# Recognizing Exposed Aromatics Among Arginines

The target, a DUF6922 domain-containing protein from the FCB group, presents aromatic side chains interspersed with arginines. A binder must cover the rings, accommodate the positive charges beside them, and replace the water it strips from exposed backbone. Here an antibody Fv is varied in steps, each compared with the best design so far, called the parent. All structures and changes in binding are computed, with none measured in the laboratory.

Target: MKRVKPVLRRTLFWDVSFDGIDYESNARFVIGRVLGRGNFEDWKELCRYYGLDRIRDEALQLRYMDKITLSFCKAIFDIPEERFRCCNTDPSIKKLWNY

Starting Fv: VH: QVQLVESGGGVVQPGRSLRLSCAASGFTLRDYIMHWVRQAPGKGLEWVAVMIGEGFPSDYVDSVKGRFTISRDNSKNTLYLQMNRLRAEDTAVYYCARHERLVIDDDEGGGSVGMDVWGQGTTVTVSS VL: DIQMTQSPSSLSASVGDRVTITCRASQGIRIDLGWYQQKPGKAPKRLIYAAYKLDSGVPSRFSGSGSGTEFTLTISSVQPEDFVTYYCLQYFNPHSTFGGGTKVEIK

Computed backbone of the complex, before any changes:
Amino acid sequence: MKRVKPVLRRTLFWDVSFDGIDYESNARFVIGRVLGRGNFEDWKELCRYYGLDRIRDEALQLRYMDKITLSFCKAIFDIPEERFRCCNTDPSIKKLWNY
Amino acid sequence: QVQLVESGGGVVQPGRSLRLSCAASGFTLRDYIMHWVRQAPGKGLEWVAVMIGEGFPSDYVDSVKGRFTISRDNSKNTLYLQMNRLRAEDTAVYYCARHERLVIDDDEGGGSVGMDVWGQGTTVTVSS
Amino acid sequence: DIQMTQSPSSLSASVGDRVTITCRASQGIRIDLGWYQQKPGKAPKRLIYAAYKLDSGVPSRFSGSGSGTEFTLTISSVQPEDFVTYYCLQYFNPHSTFGGGTKVEIK
Repeated sequence: MKRVKPVLRRTLFWDVSFDGIDYESNARFVIGRVLGRGNFEDWKELCRYYGLDRIRDEALQLRYMDKITLSFCKAIFDIPEERFRCCNTDPSIKKLWNY
Repeated sequence: QVQLVESGGGVVQPGRSLRLSCAASGFTLRDYIMHWVRQAPGKGLEWVAVMIGEGFPSDYVDSVKGRFTISRDNSKNTLYLQMNRLRAEDTAVYYCARHERLVIDDDEGGGSVGMDVWGQGTTVTVSS
Repeated sequence: DIQMTQSPSSLSASVGDRVTITCRASQGIRIDLGWYQQKPGKAPKRLIYAAYKLDSGVPSRFSGSGSGTEFTLTISSVQPEDFVTYYCLQYFNPHSTFGGGTKVEIK
């Protein structure tokens, strides 16, 4: 049974094919984009569609999060920084976060 | 194989109009985000305009808003820049550039790729 | 509009030197930054996209780093063909912005 698709601002996805987004198989991409660029209304839609548990689980697997987004996720999910994949960067990816 | 070729440059007087063309080959223009970028003699690169497509509005650098219009003809696989009320400051080499849409199978949405293919440019000189 | 401040505007180096070029954004742009090389009389060529990803065919002596507001292009050992001009480009928004450029000159 399909849920009603999230109603998100199109401008979040200006650089992809908007109609090509699969909200089930591309969940991590969508969650990452809203966490990084979304407003409060986008966040509410994200929570409605995915639920906080799914958002937490996908956020933990993001390779990149800016400092503001990471701080938000640490606070709202009550998870220490070392649990996030973005904070356990493979040395071969180098200093993307070490600016 | 993938190629962009600009044309339509020339010498024109201030206040006149000129239309630049950018013919695309080796790819379907409507599937890509397209830009115009210019470079005044001895100066750096300046972004001019973007056509996103898919119902998004085009956008322009402030100095050309209301004077320049980006458009395309998908049947001719050609991008255009209509330049009205030209000024001496518009003198530059004009490039068109292709911007690939992000492939969603990157589960992190690892950033857009920027301008990957450029034409060789067409020169616009605005002088009296 | 997002302003990109690129430094230095020019630098001198000898073949084999390590060269570092910096761009700062007026606001956070995540990793939506590219580095471009331009030889005199030619169109720009992409070297790096997504702050750190090397474009196909670009020598491994080029590397990019940074995120958010501060970004660096490094040439680990400058070669004779590298004495040209470099630009950063932000494409976080559709309204893209170039840095002012850095001319790398032979000492």

Numbering is sequential along each chain. Binder residues are labelled heavy or light, and unlabelled residues belong to the target.

## The segment from Arg10 to Val16

Step 1 makes heavy E54D/L102V/G109P. The backbone of heavy Glu54 hydrogen-bonds to Arg10, and heavy Gly109 grazes Phe29. Heavy Leu102 pairs its backbone with that of Asp15 and rests against Val16 and Phe29. The variant is predicted to bind about as tightly as the parent, which stays. Both backbone bonds survive, the valine trades Phe29 for Asp15, and the proline reaches Tyr64, so small gains and losses may cancel.

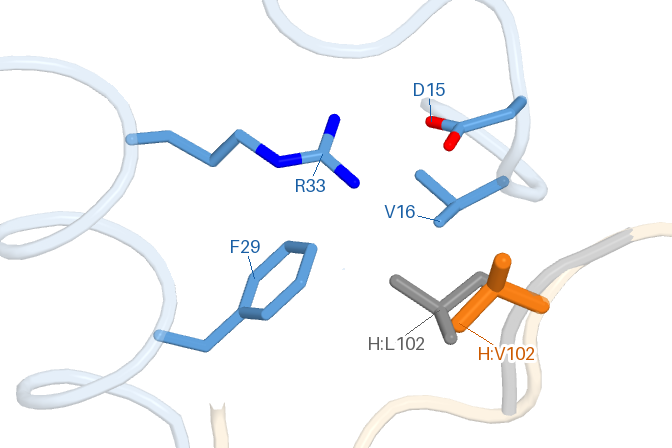
Heavy L102V near Asp15, Val16 and Phe29, with the old side chain gray, the new one orange and target residues blue. Throughout, dashed lines are the polar contacts of just the one model drawn; some don't hold up in repeat predictions, and the text doesn't count them.

Step 2 combines heavy F56Y/L102M with light N93T. Heavy Phe56 lies against Arg10 and Trp14, heavy Leu102 against Val16 and Phe29, and light Asn93 only brushes Trp14. These mutations make the Fv bind better in the prediction, and it becomes the parent. The tyrosine and threonine keep their predecessors' contacts, while the flexible methionine adds packing on Asp15 without giving up Phe29. Heavy Arg101 gains a hydrogen bond to the Trp14 backbone. A closer fit is plausible, though no single mutation can be credited.

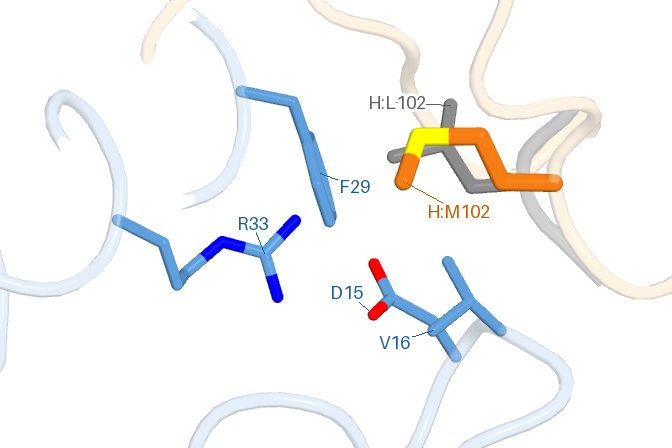
Heavy L102M beside Asp15, Val16 and Phe29.

Step 3 is heavy G53R, at a glycine with no stable target contact. The predicted outcome is a loss of affinity, and the glycine stays. The arginine hydrogen-bonds to the backbone of Trp14 and Val16, but heavy Arg101 loses its hold on those residues and heavy Met102 its backbone pairing with Asp15. The newcomer seems to compete with CDR-H3 for a segment already well served.

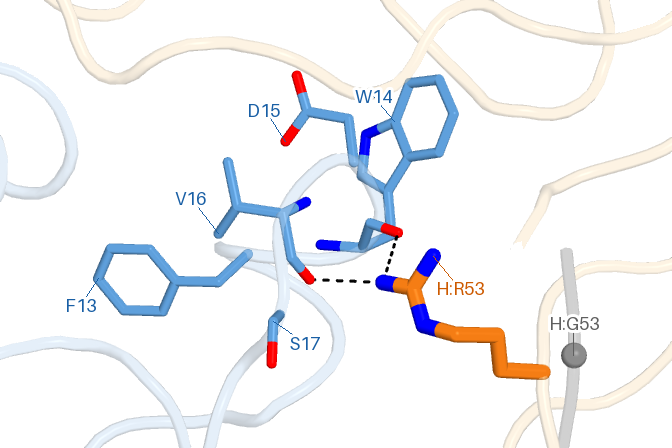
Heavy G53R with Trp14, Asp15 and Val16.

Step 4 joins heavy Y56L/M102Y to light P94A. Heavy Tyr56 covers Arg10 and Trp14, heavy Met102 covers Asp15, Val16 and Phe29, and light Pro94 touches Trp14. According to the model, binding is essentially unaffected, and the parent is retained. The leucine and alanine still meet Trp14, with the leucine adding Thr11. The new tyrosine keeps Val16, Phe29 and the backbone bond, so the main contacts appear to be preserved.

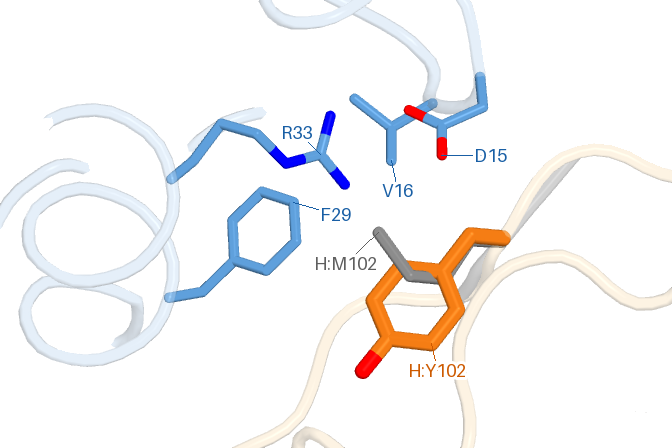
Heavy M102Y next to Asp15, Val16 and Phe29.

Step 5, heavy M102K, changes that same methionine alone. The variant is expected to bind about as tightly as the parent and is not kept. Lysine forms a salt bridge with Asp15, but leaves Phe29 and brings its charge near Arg33, which may offset the benefit. Every residue tried here keeps the backbone bond to Asp15, suggesting that the main chain matters more than the side chain.

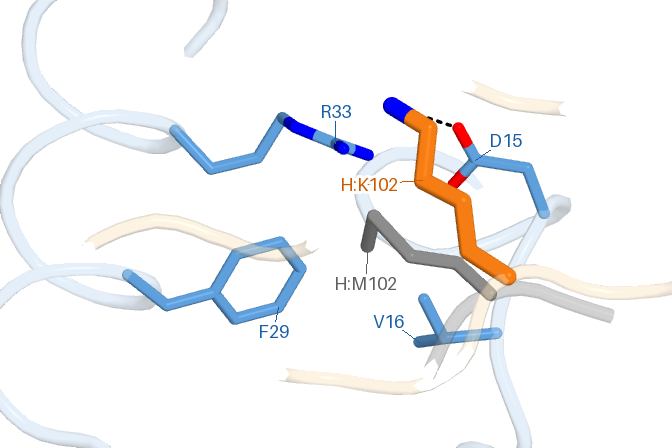
Heavy M102K among Asp15, Val16, Phe29 and Arg33.

## The CDR-H3 tip and the surroundings of Trp14

Step 6 makes heavy D105S/E108L. Heavy Asp105 has no lasting contact, while heavy Glu108 lies against Arg63 and forms a salt bridge with it. The pair makes the modelled Fv bind worse and is dropped. Neither new residue engages the target steadily, the pose shifts, and heavy Arg101 and Met102 lose their bonds to the target backbone. The acidic tip may help position the loop on this basic surface.

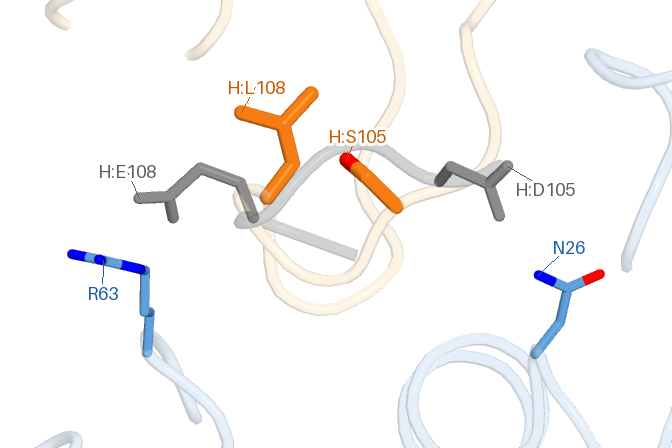
Heavy D105S/E108L with Asn26 and Arg63.

Step 7 is light T93I/P94V. Light Thr93 skims Trp14, and light Pro94 sits against it. The prediction is a large loss of affinity, so the parent stands. The new residues touch Trp14 much as the old ones did, leaving the loss unexplained by contacts. Since alanine was accommodated in step 4, proline itself seems dispensable, but these branched side chains may disturb the shape of CDR-L3.

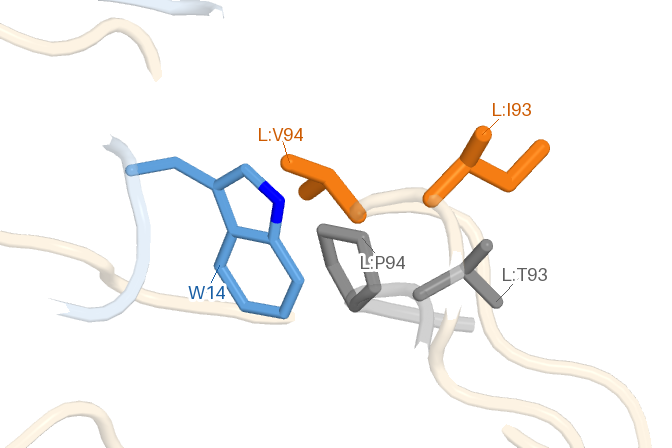
Light T93I/P94V beside Trp14.

Step 8 introduces heavy I33L/H99R/S112R. Heavy Ile33 and His99 both press on Trp14, and heavy Ser112 lightly touches Asp15. In the model, these mutations sharply decrease binding, and none is kept. Heavy Leu33 and Arg99 still contact Trp14, while heavy Arg112 finds no steady partner. The contacts reveal little, although two bulky cations may be poorly suited to the space around the indole and to an arginine-rich site.

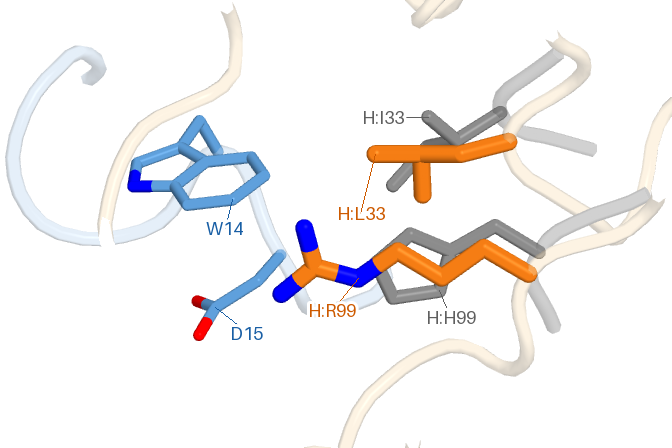
Heavy I33L/H99R around Trp14 and Asp15.

Step 9 makes heavy G109P alone, replacing the glycine that grazes Phe29. This variant is predicted to bind more tightly than the parent and succeeds it. The proline settles against Trp97, as does light Tyr52, and light Ser65 meets Leu96. Proline offers a nonpolar ring and restricts the backbone, either of which could help here. The same mutation brought no net gain in step 1, so its effect apparently depends on the accompanying residues.

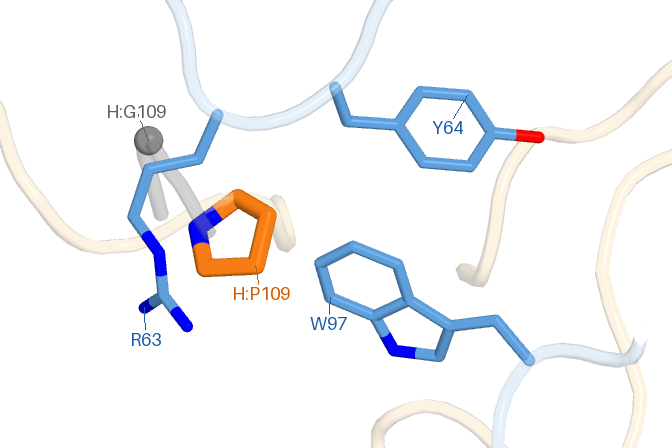
Heavy G109P with Arg63, Tyr64 and Trp97, the old binder laid onto the new pose.

## Arg10, Phe29 and the patch around Trp97

Step 10 combines heavy Y56L/D106E with light P94D. Heavy Tyr56 contacts Trp14 and Arg10, now also bonding to the latter's backbone. Heavy Asp106 rests on Arg28 and hydrogen-bonds to the Phe29 backbone, and light Pro94 touches Trp14. The set makes the Fv bind far worse in the prediction and is discarded. Both hydrogen bonds disappear, and a carboxylate now lies against Trp14. Because heavy Y56L was tolerated in step 4, suspicion falls more on the two new acids.

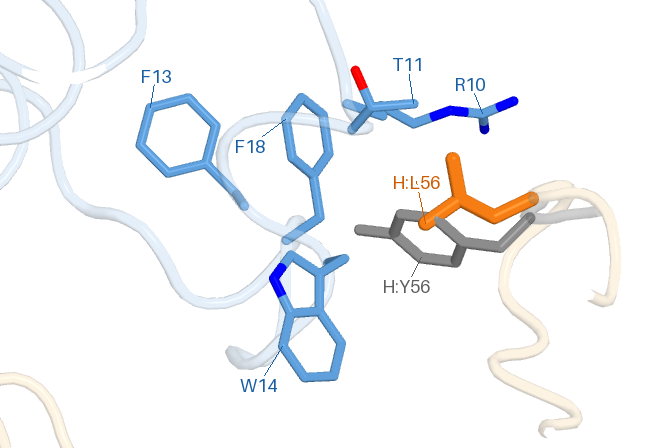
Heavy Y56L with Arg10, Thr11 and Trp14.

Step 11 pairs heavy G55D with light I31L. Heavy Gly55 is in marginal contact with Arg10, and light Ile31 lies on Trp97. The predicted outcome is a gain of affinity, giving a new parent. The aspartate forms a salt bridge with Arg10, although the hydrogen bonds from heavy Glu54 and Tyr56 to that residue lapse. The leucine spans both Tyr64 and Trp97. Either the charge pairing or the wider aromatic coverage could account for the gain.

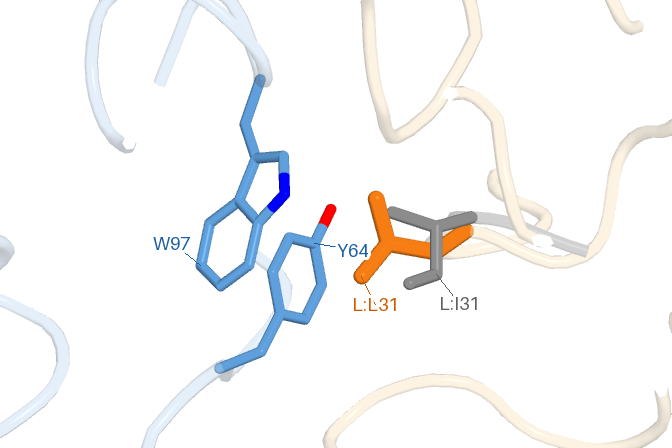
Light I31L against Tyr64 and Trp97.

Step 12 is light Y52D/H95R. Light Tyr52 covers Leu96 and Trp97, whereas light His95 has no regular contact. According to the model, binding decreases greatly, and the parent remains. Neither replacement holds the target, and heavy Pro109 and light Leu31 both lose Tyr64. A short, charged aspartate is probably a poor substitute for a ring on this hydrophobic patch, though the arginine may contribute too.

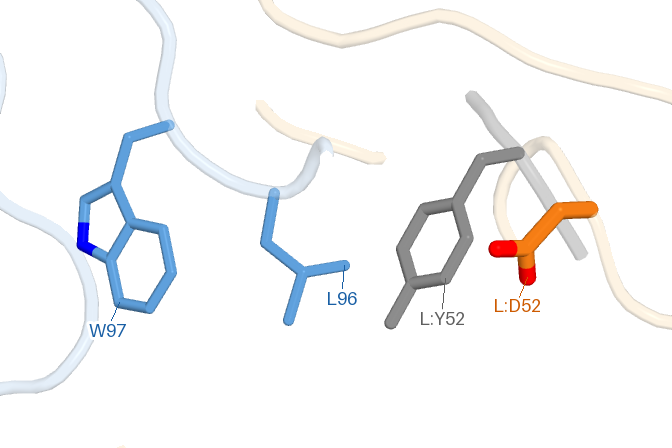
Light Y52D near Leu96 and Trp97.

Step 13 joins heavy D106E to light Y52V, changing the aspartate bonded to the Phe29 backbone and the tyrosine on Leu96 and Trp97. The variant is predicted to bind far less tightly than the parent and is set aside. Glutamate again keeps Arg28 but misses the hydrogen bond, perhaps because it is one methylene too long. Valine, though nonpolar, makes no steady contact, and light Leu31 loses Trp97. Both positions recur in large losses, but neither is tested alone.

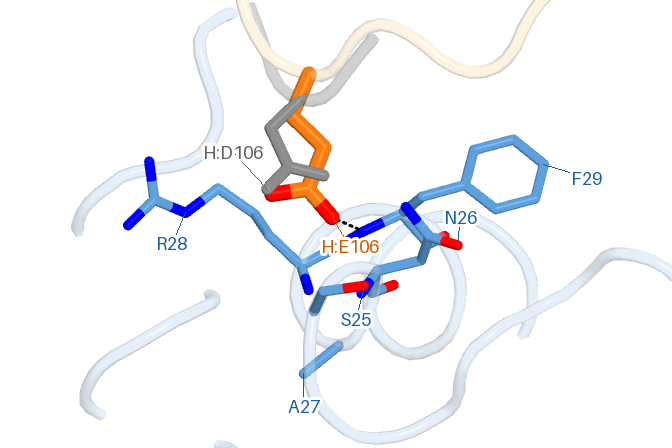
Heavy D106E beside Arg28 and Phe29.

## The edge at Arg37 and Asp66

Step 14 is light R30Q. Light Arg30 leans on Tyr64, with its charge close to that of Arg37. The mutation makes no appreciable difference to computed binding, so arginine stays. Glutamine keeps Tyr64, removes the like-charge pairing and hydrogen-bonds to Asp66. However, heavy Ile104, Asp106 and Asp107 each lose a contact, which may cancel the local benefit.

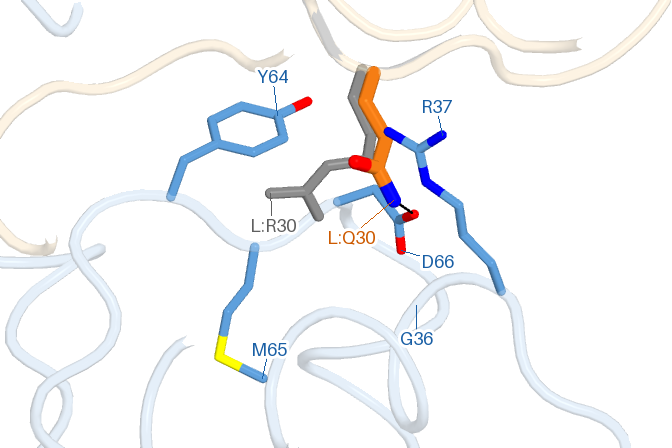
Light R30Q with Arg37, Tyr64 and Asp66.

Step 15 combines heavy G53R/I104P with light R30Q. Heavy Gly53 has no stable contact, heavy Ile104 touches Val16, Asn26 and Phe29, and light Arg30 lies on Tyr64 near Arg37. The prediction is a loss of affinity, and the parent is kept. The proline retains the isoleucine's partners, and the glutamine bonds to Asp66 and the Gly36 backbone. Heavy Arg53 reaches the Trp14 backbone but sits close to Arg10, while heavy Ile52, Tyr56 and Pro57 lose contacts. Given step 3, this arginine is the likeliest cause.

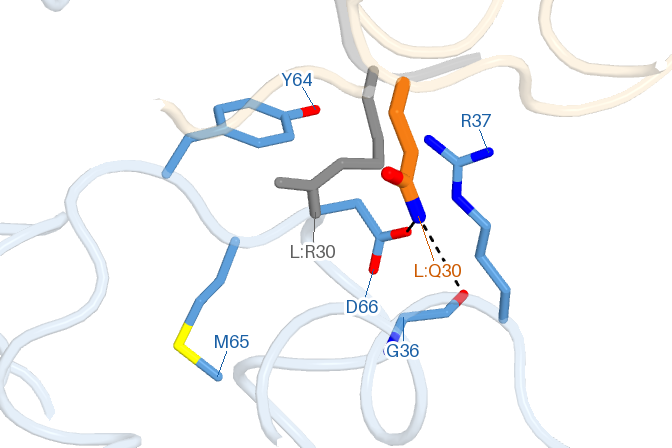
Light R30Q near Gly36, Tyr64 and Asp66.

## The assembled interface

The best design comes from step 11 and carries heavy G55D/F56Y/L102M/G109P and light I31L/N93T. It is predicted to bind far better than the starting Fv, with a confidently modelled interface.

Its sequence: VH: QVQLVESGGGVVQPGRSLRLSCAASGFTLRDYIMHWVRQAPGKGLEWVAVMIGEDYPSDYVDSVKGRFTISRDNSKNTLYLQMNRLRAEDTAVYYCARHERMVIDDDEPGGSVGMDVWGQGTTVTVSS VL: DIQMTQSPSSLSASVGDRVTITCRASQGIRLDLGWYQQKPGKAPKRLIYAAYKLDSGVPSRFSGSGSGTEFTLTISSVQPEDFVTYYCLQYFTPHSTFGGGTKVEIK

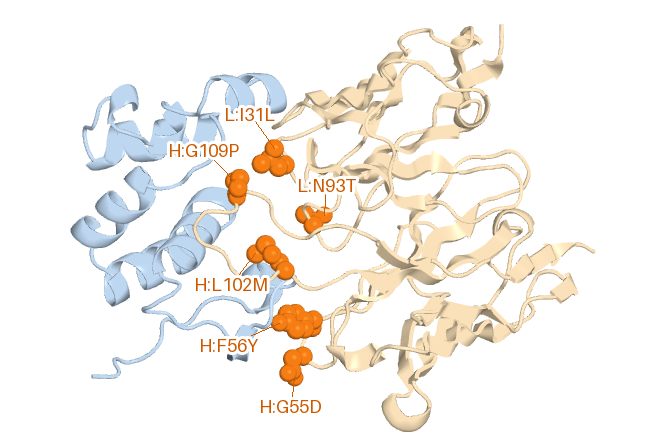
The final complex, with the target pale blue, the binder pale orange and side chains that differ from the start as orange spheres.

The predictions favor enclosing Trp14 with heavy Ile33, Ile52, Tyr56 and His99 and light Pro94. They also favor preserving the bonds from heavy Arg101 and position 102 to the backbone of Trp14 and Asp15, with latitude in the side chain at 102. The patch of Tyr64, Leu96 and Trp97 suits rings and nonpolar groups, supplied by heavy Pro109 and light Leu31 and Tyr52, with the light framework bonding alongside.

Acids suit the target's arginines: heavy Asp55 pairs with Arg10, heavy Asp107 with Arg85, and light Asp32 with Arg37. The short aspartate at heavy 106 appears best placed for the Phe29 backbone. The predictions argue against arginine at heavy 53 and, less certainly because these mutations came in groups, against added charge around Trp14, branched residues at light 93 and 94 together, removing acids from the CDR-H3 tip, and shrinking light Tyr52.